# Mutating a minibinder against translation initiation factor IF-3

The target was bacterial translation initiation factor IF-3.

Target sequence: MVVRRGTRQERVRLNAWIRAREVRLIDKDGKQVGIVKIEEALRRAREDFLDLVEIVPDSKPPVCRIIDYNKYKYEQKRRAKEARKKQKDVQQKEIRLSPVISDHDYNFKKNHIENFLKDGNRVKVTIKFKGRQIIHPEKGRQVLEKLTQDLSSVGTVEGNSRWQGKWLQVFFKPI

Starting binder sequence: QNAVEILEAILESLRGLSNAERIRASRRIVRALRRMAASADPETARDLREVIGILLHIIEYLEEEERKARRRRAQ

Predicted starting complex, target first:
Amino acid sequence: MVVRRGTRQERVRLNAWIRAREVRLIDKDGKQVGIVKIEEALRRAREDFLDLVEIVPDSKPPVCRIIDYNKYKYEQKRRAKEARKKQKDVQQKEIRLSPVISDHDYNFKKNHIENFLKDGNRVKVTIKFKGRQIIHPEKGRQVLEKLTQDLSSVGTVEGNSRWQGKWLQVFFKPI
Amino acid sequence: QNAVEILEAILESLRGLSNAERIRASRRIVRALRRMAASADPETARDLREVIGILLHIIEYLEEEERKARRRRAQ
């Protein structure tokens, strides 16, 4: 039986689908039995009312384990979930604001930043200056200071704010 | 945040000047900041270069406004 893993199609061979004539067998208790013929490995799996699962197909001979197939699926799904969780912890989001942002738009964007931080994302906040706004850079700093105060329960500023061209940028990290 | 504080102090010192005066003063300040950056430690030089960059953007904006005003008067 060939089954998919996660969102990617992968083939896991079990029982009669295993094509090798000999396998390195691991029993239900995790003990390495050694190299046995496929018929003997299948017999042992049937005696225990379990499955013979090809866990390392590329080795010579392939490594197979006597285990409940549903338990095997569960463990593979759990490992994939843990790997995605680690990747999520390093994701970065970006939010852009005007130095003359209205109270309504400020609160809207603040709520988005707050949710990103609650989800564990690092957030780059960029103040974009246009036209005459560049001659009043203190207004952008004031917006960043207000955000720092309003978001203090969910995040902290990482390092110092920096100018990149006409843009004033700062990073927030989750607390 | 040294660059942000330096920039704001510079802009406060220019308060009340005409645009032409602001352009001239800002160009003098850029020259002075370039000299300071050439002999400063790496962290200070980076802050000074950030300030220089913003001042150049401000000068560019003010010069464009002066060009627009001259064009409107000539028409």

All structures and binding changes described here came from computation, not from experiment.

1. The first variant changed binder glutamate 8 to leucine. Glu8, in helix 1, lay against the target's Glu138 and Arg141 and formed a salt bridge with the arginine. The variant was predicted to bind worse than the starting design, which remained the running best. No reliable bound structure emerged. Leucine cannot pair with a positive charge, so losing the salt bridge was a likely cause.

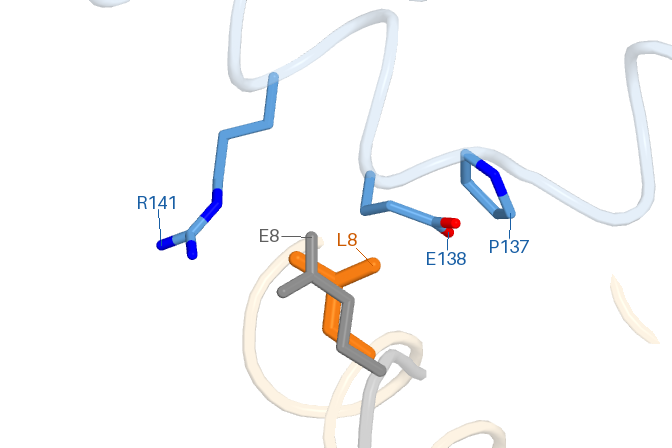
Glutamate 8 to leucine beside target Pro137, Glu138 and Arg141, with the old side chain gray, the new one orange and the target's residues blue. Only one of the repeated predictions is pictured each time, with dashes for its possible hydrogen bonds; the text follows the consensus of the predictions, so the two can differ.

2. In binder helix 3, Ile58 rested on the target's Ile134 and Ile135. Changing isoleucine 58 to leucine gave a variant predicted to bind far worse, and it was dropped. Its position on the target was uncertain. Both side chains are hydrophobic and equal in size, but leucine branches farther from the backbone, which suggested that shape mattered on this patch.

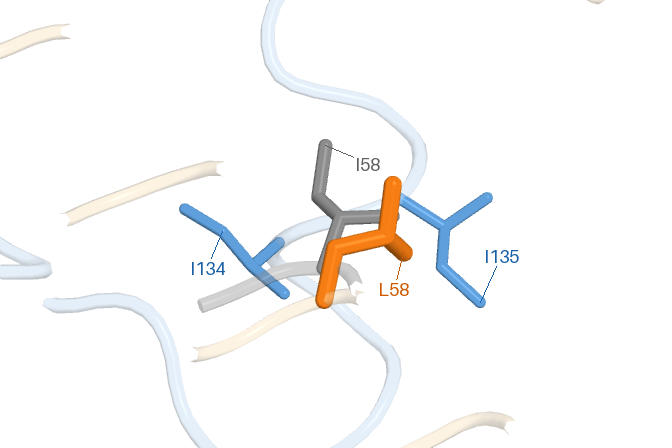
Isoleucine 58 to leucine, with target Ile134 and Ile135.

3. Next came alanine 3 to serine, at a helix 1 position with no consistent target contact. Predicted binding improved, and this variant became the running best. Ser3 grazed the target's Arg162 and Trp163. Elsewhere, binder His57 gained contact with Ile134, Ile58 lost Ile135, and Glu50 lost its hydrogen bond to the Trp163 backbone. A small polar group may have suited this edge of the interface, though the contacts did not clearly explain the gain.

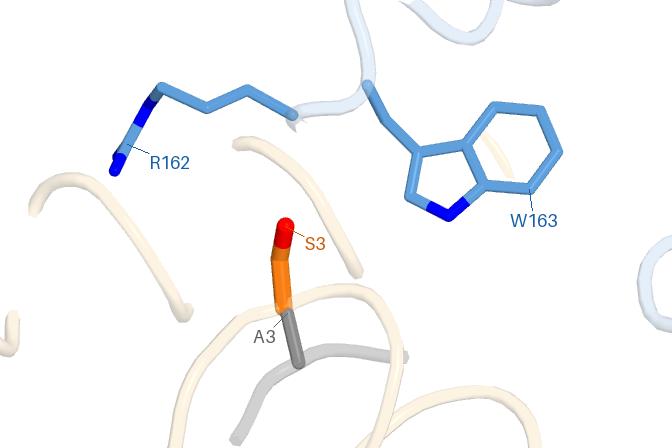
Alanine 3 to serine, with target Arg162 and Trp163.

4. This variant combined asparagine 2 to tyrosine, leucine 11 to glycine and isoleucine 54 to leucine. Asn2 had brushed the target's Asn160, Leu11 had leaned on Pro137, and Ile54 had met Ile134, Trp163 and Lys166. The combination was predicted to bind far worse and was discarded. Neither Tyr2 nor Gly11 held a target contact, Leu54 traded Lys166 for Pro137, and binder Leu7 and His57 lost Pro137 and Ile134, respectively. Glycine removes a hydrophobic side chain and tends to destabilize helices, making it a plausible but unproven culprit.

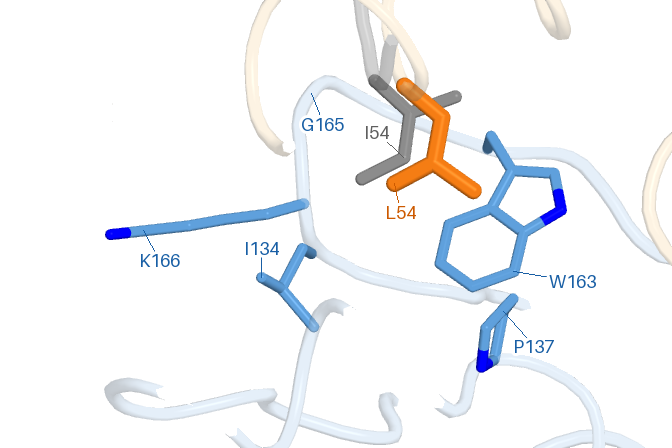
Isoleucine 54 to leucine, with target Ile134, Pro137, Trp163, Gly165 and Lys166.

5. Two helix 3 side chains were shortened together: glutamate 50 to aspartate and isoleucine 54 to alanine. Glu50 had touched the target's Trp163 and formed a salt bridge with Arg162, while Ile54 had reached Ile134, Trp163 and Lys166. The pair was predicted to bind better, and both mutations were carried forward. Asp50 kept the salt bridge, and both new residues lay against Trp163. Binder Leu11 gained Ile135, while Asp47 lost its bridge to Arg162 and His57 lost Ile134. Less bulk may have let the helix settle around the tryptophan, but neither mutation was tested alone.

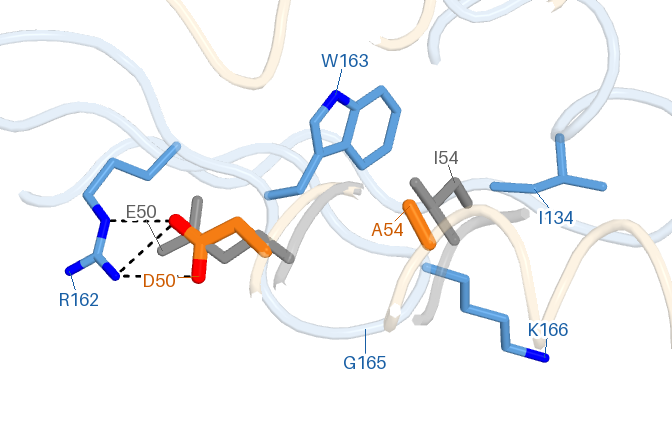
Glutamate 50 to aspartate and isoleucine 54 to alanine, with target Ile134, Arg162, Trp163, Gly165 and Lys166.

6. The next mutations were leucine 7 to glutamine, glutamate 8 to arginine and glycine 53 to aspartate. Leu7 had nestled against the target's Pro137 and Trp163, Glu8 had paired with Arg141, and Gly53 had skimmed Gly165. Binding was predicted to be far worse, so the running best stood. The complex could not be modelled with confidence. Any of the three could have contributed: glutamine put a polar group on a hydrophobic patch, arginine brought a positive charge toward Arg141, and aspartate added charge and bulk near the target's backbone.

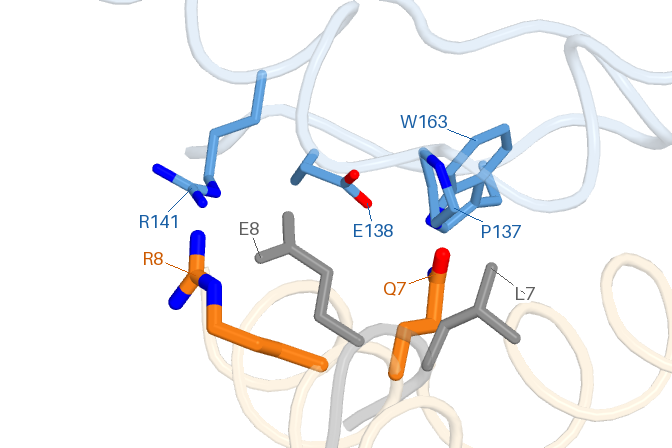
Glutamate 8 to arginine and leucine 7 to glutamine, laid onto the earlier design's pose, with target Pro137, Glu138, Arg141 and Trp163.

7. Binder Ile58, now resting on the target's Ile134 alone, was changed by itself: isoleucine 58 to threonine. This variant was predicted to bind worse and was not kept. Thr58 made only glancing contact with Ile134 and Ile135, although binder Glu8 picked up Pro137. Threonine branches at the same carbon as isoleucine but is smaller and more polar, so it probably covered the hydrophobic patch less well.

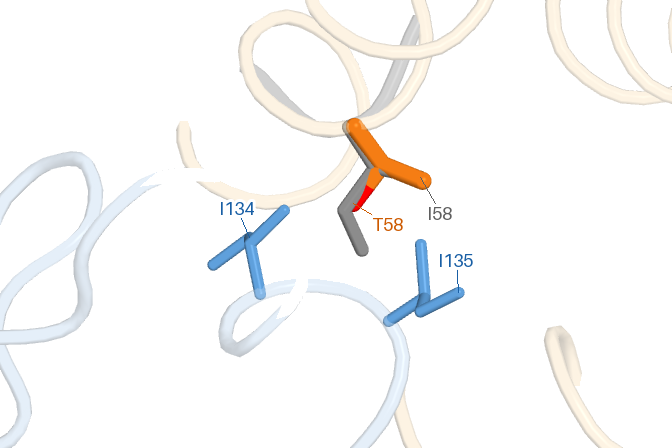
Isoleucine 58 to threonine, with target Ile134 and Ile135.

8. The mutation of isoleucine 58 to leucine returned, this time in a binder carrying Ser3, Asp50 and Ala54, where Ile58 touched the target's Ile134. The prediction was again for far worse binding, and isoleucine stayed. As before, there was no trustworthy bound structure. The same result in two backgrounds strengthened the inference that leucine's shape fitted poorly here.

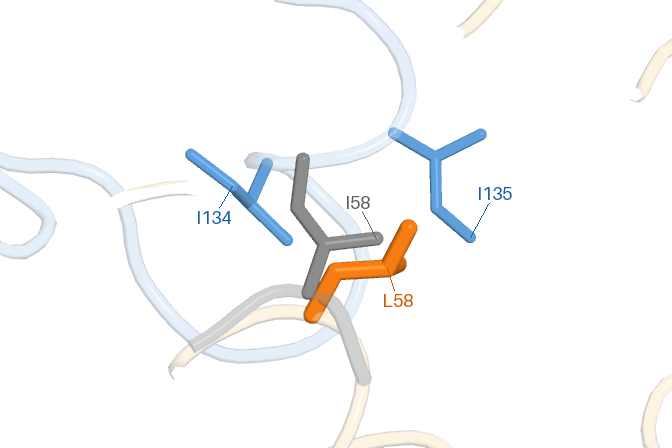
Isoleucine 58 to leucine, with target Ile134 and Ile135.

9. One variant brought together serine 3 to threonine, glutamate 8 to tryptophan and tyrosine 61 to asparagine. Ser3 had lightly touched the target's Ser161, Arg162 and Trp163, Glu8 had bridged to Arg141, and Tyr61 had spread across Gly131, Arg132, Ile134 and Ile135. It was predicted to bind far worse and was set aside. Its placement on the target was unresolved. Giving up both a charge pair and a broad aromatic surface probably hurt, although the individual effects could not be separated.

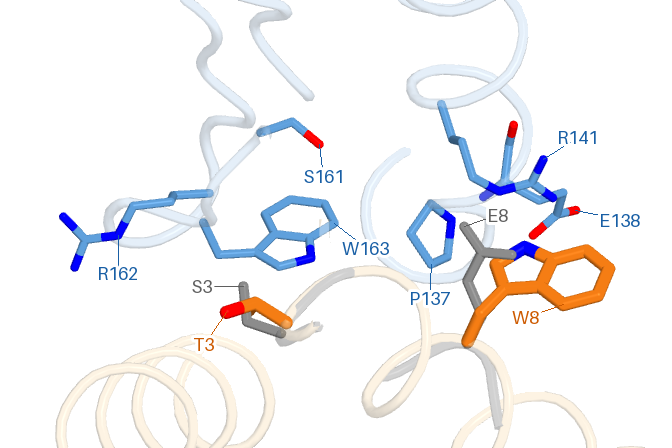
Glutamate 8 to tryptophan and serine 3 to threonine, laid onto the earlier design's pose, with target Pro137, Glu138, Arg141, Ser161, Arg162 and Trp163.

10. This variant carried leucine 11 to valine, glutamate 12 to alanine and leucine 17 to methionine. Leu11 had contacted the target's Ile135 and Pro137, whereas neighboring Glu12 and the loop residue Leu17 had no lasting target contacts. With all three, the binder was predicted to bind better and became the running best. Val11 kept Pro137 but gave up Ile135, and binder Glu8 gained Pro137. Ala12 and Met17 stayed clear of the target. A shorter hydrophobic residue may have eased helix 1 against the proline, though the other two mutations could have acted through the binder's own fold.

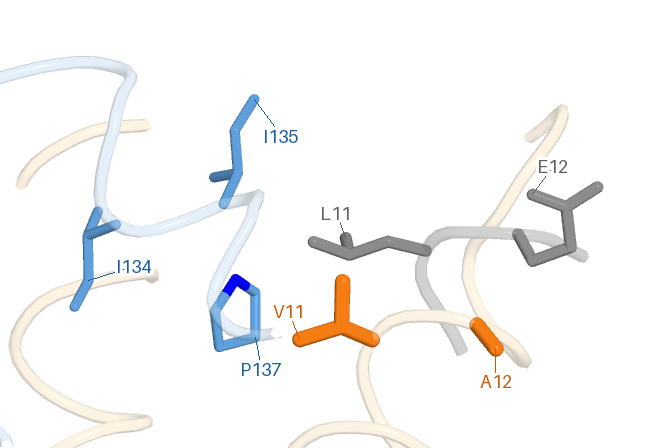
Leucine 11 to valine and glutamate 12 to alanine, with target Ile134, Ile135 and Pro137.

11. Helix 3 received histidine 57 to tyrosine, isoleucine 58 to valine and glutamate 64 to lysine. His57 had lain along the target's Gly165 and Lys166, Ile58 had met Ile134, and Glu64 had no regular partner on the target. Predicted binding was about the same, and the running best was retained. Tyr57 and Val58 preserved the old contacts, Lys64 made none, and binder Val11 gained Ile135. Valine shares isoleucine's early branch and hydrophobic character, which may explain the tolerance, although the mutations could have offset one another.

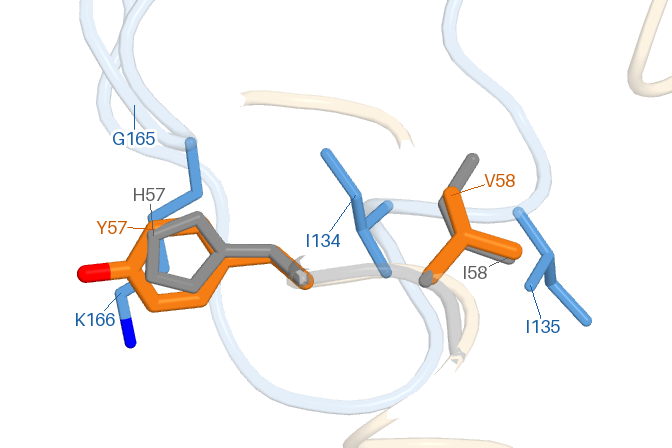
Histidine 57 to tyrosine and isoleucine 58 to valine, with target Ile134, Ile135, Gly165 and Lys166.

12. Near the binder's N-terminus, where Asn2 no longer held a target contact, the mutation was asparagine 2 to threonine. It left predicted binding essentially unchanged and was not adopted. Thr2 just reached the target's Asn160. Exchanging small polar residues at the fringe of the interface apparently mattered little.

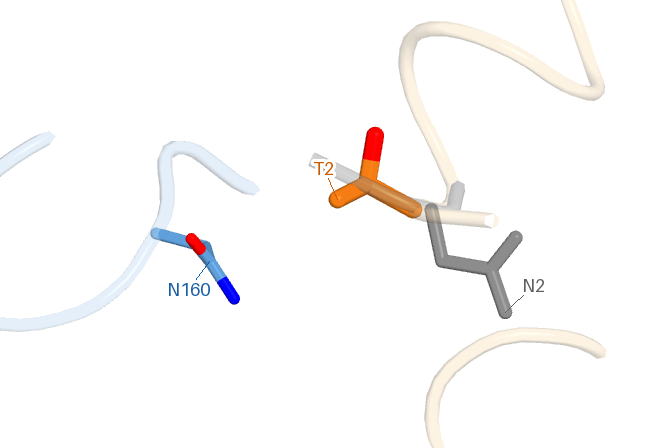
Asparagine 2 to threonine, with target Asn160.

13. Val4, in binder helix 1, sat against the target's Arg141 and Ser161. Lengthening it, valine 4 to isoleucine, produced a variant predicted to bind worse, so valine remained. Ile4 kept both contacts and also reached Leu168. An added hydrophobic contact was therefore no guarantee of improvement, perhaps because the extra carbon crowded a site that valine already filled.

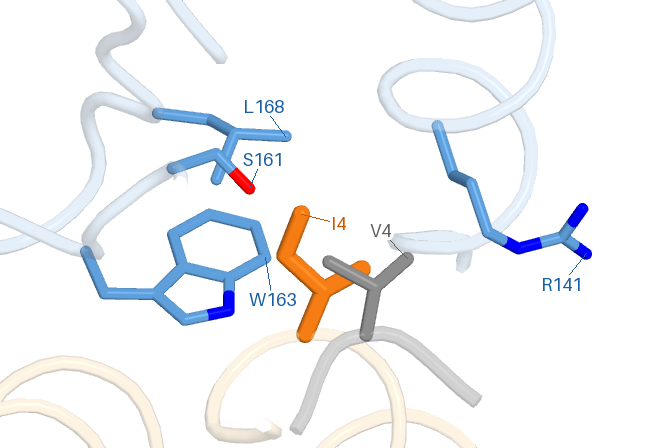
Valine 4 to isoleucine, with target Arg141, Ser161, Trp163 and Leu168.

14. Serine 3 to leucine was paired with proline 42 to glutamine. Ser3 had grazed the target's Ser161, Arg162 and Trp163, while Pro42, in helix 3, had no consistent target contact. The variant was predicted to bind far worse and was passed over. Leu3 retained only a faint touch on Trp163, and binder Val4 gained Leu168. Leucine may have been too bulky for this partly polar edge, but replacing the proline could also have altered helix 3.

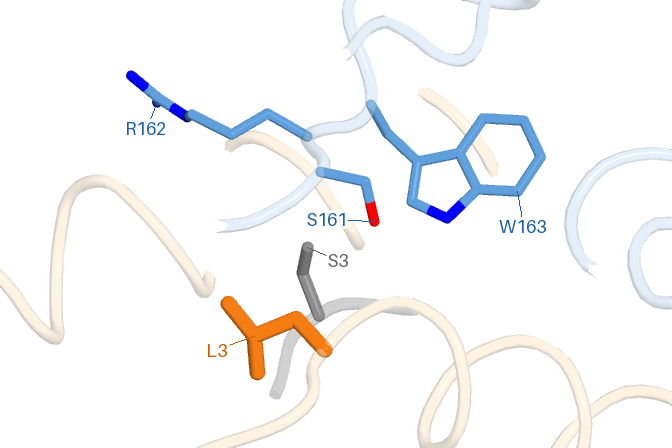
Serine 3 to leucine, with target Ser161, Arg162 and Trp163.

15. Valine 4 to proline came with histidine 57 to tyrosine. Val4 had touched the target's Arg141 and Ser161, and His57 had touched Gly165 and Lys166. Worse binding was predicted, and neither mutation was kept. Pro4 held on to Ser161 but exchanged Arg141 for Leu168, while Tyr57 preserved histidine's contacts. Since Tyr57 had also appeared in a neutral variant, proline was the likelier cause, possibly through its different shape and constrained backbone.

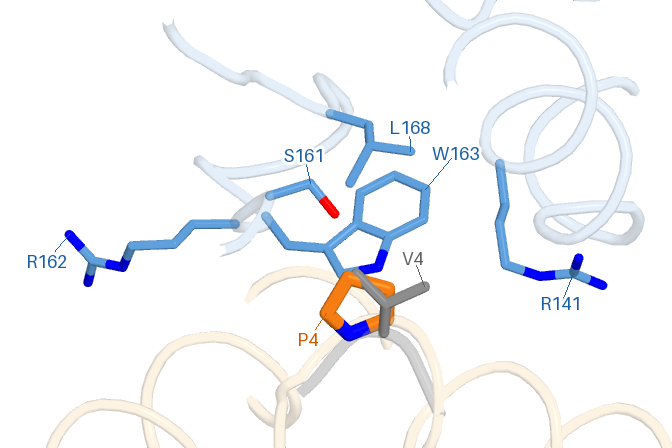
Valine 4 to proline, with target Arg141, Ser161, Arg162, Trp163 and Leu168.

The best design overall was variant 10, which carried Ser3, Val11, Ala12, Met17, Asp50 and Ala54. It was predicted to bind far better than the starting design, with a confidently modelled interface.

Final binder sequence: QNSVEILEAIVASLRGMSNAERIRASRRIVRALRRMAASADPETARDLRDVIGALLHIIEYLEEEERKARRRRAQ

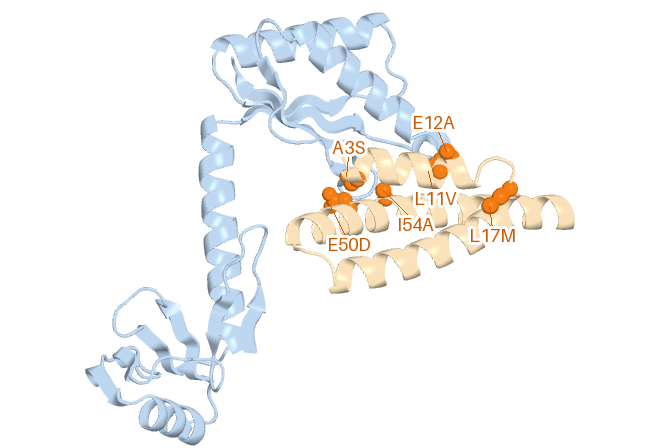
The whole final complex, with the target pale blue, the binder pale orange and the side chains that differ from the start as orange spheres.

The predictions favored a hydrophobic center flanked by acidic residues, all presented by binder helices 1 and 3. Glu8 paired with the target's Arg141 and Asp50 with Arg162. In the center, Leu7 and Val11 covered the target's Pro137, while Leu7 and the small Ala54 met Trp163. Against the target's Ile134, position 58 favored a hydrophobic side chain branched close to the backbone, namely isoleucine or possibly valine. Tyr61 supplied a broad ring over the target's Gly131, Arg132, Ile134 and Ile135, and histidine or perhaps tyrosine suited position 57 beside Gly165 and Lys166. Near the binder's N-terminus, the compact Ser3 and Val4 did best.

The clearest things to avoid, judging from single mutations, were leucine or threonine at binder position 58, isoleucine at position 4 and trading the acid at position 8 for leucine. With less certainty, because they came in combinations, the predictions also disfavored bulk at position 3, proline at 4, glutamine at 7, glycine at 11 and loss of the ring at 61. Across this surface, well-fitting side chains appeared to matter more than additional contacts.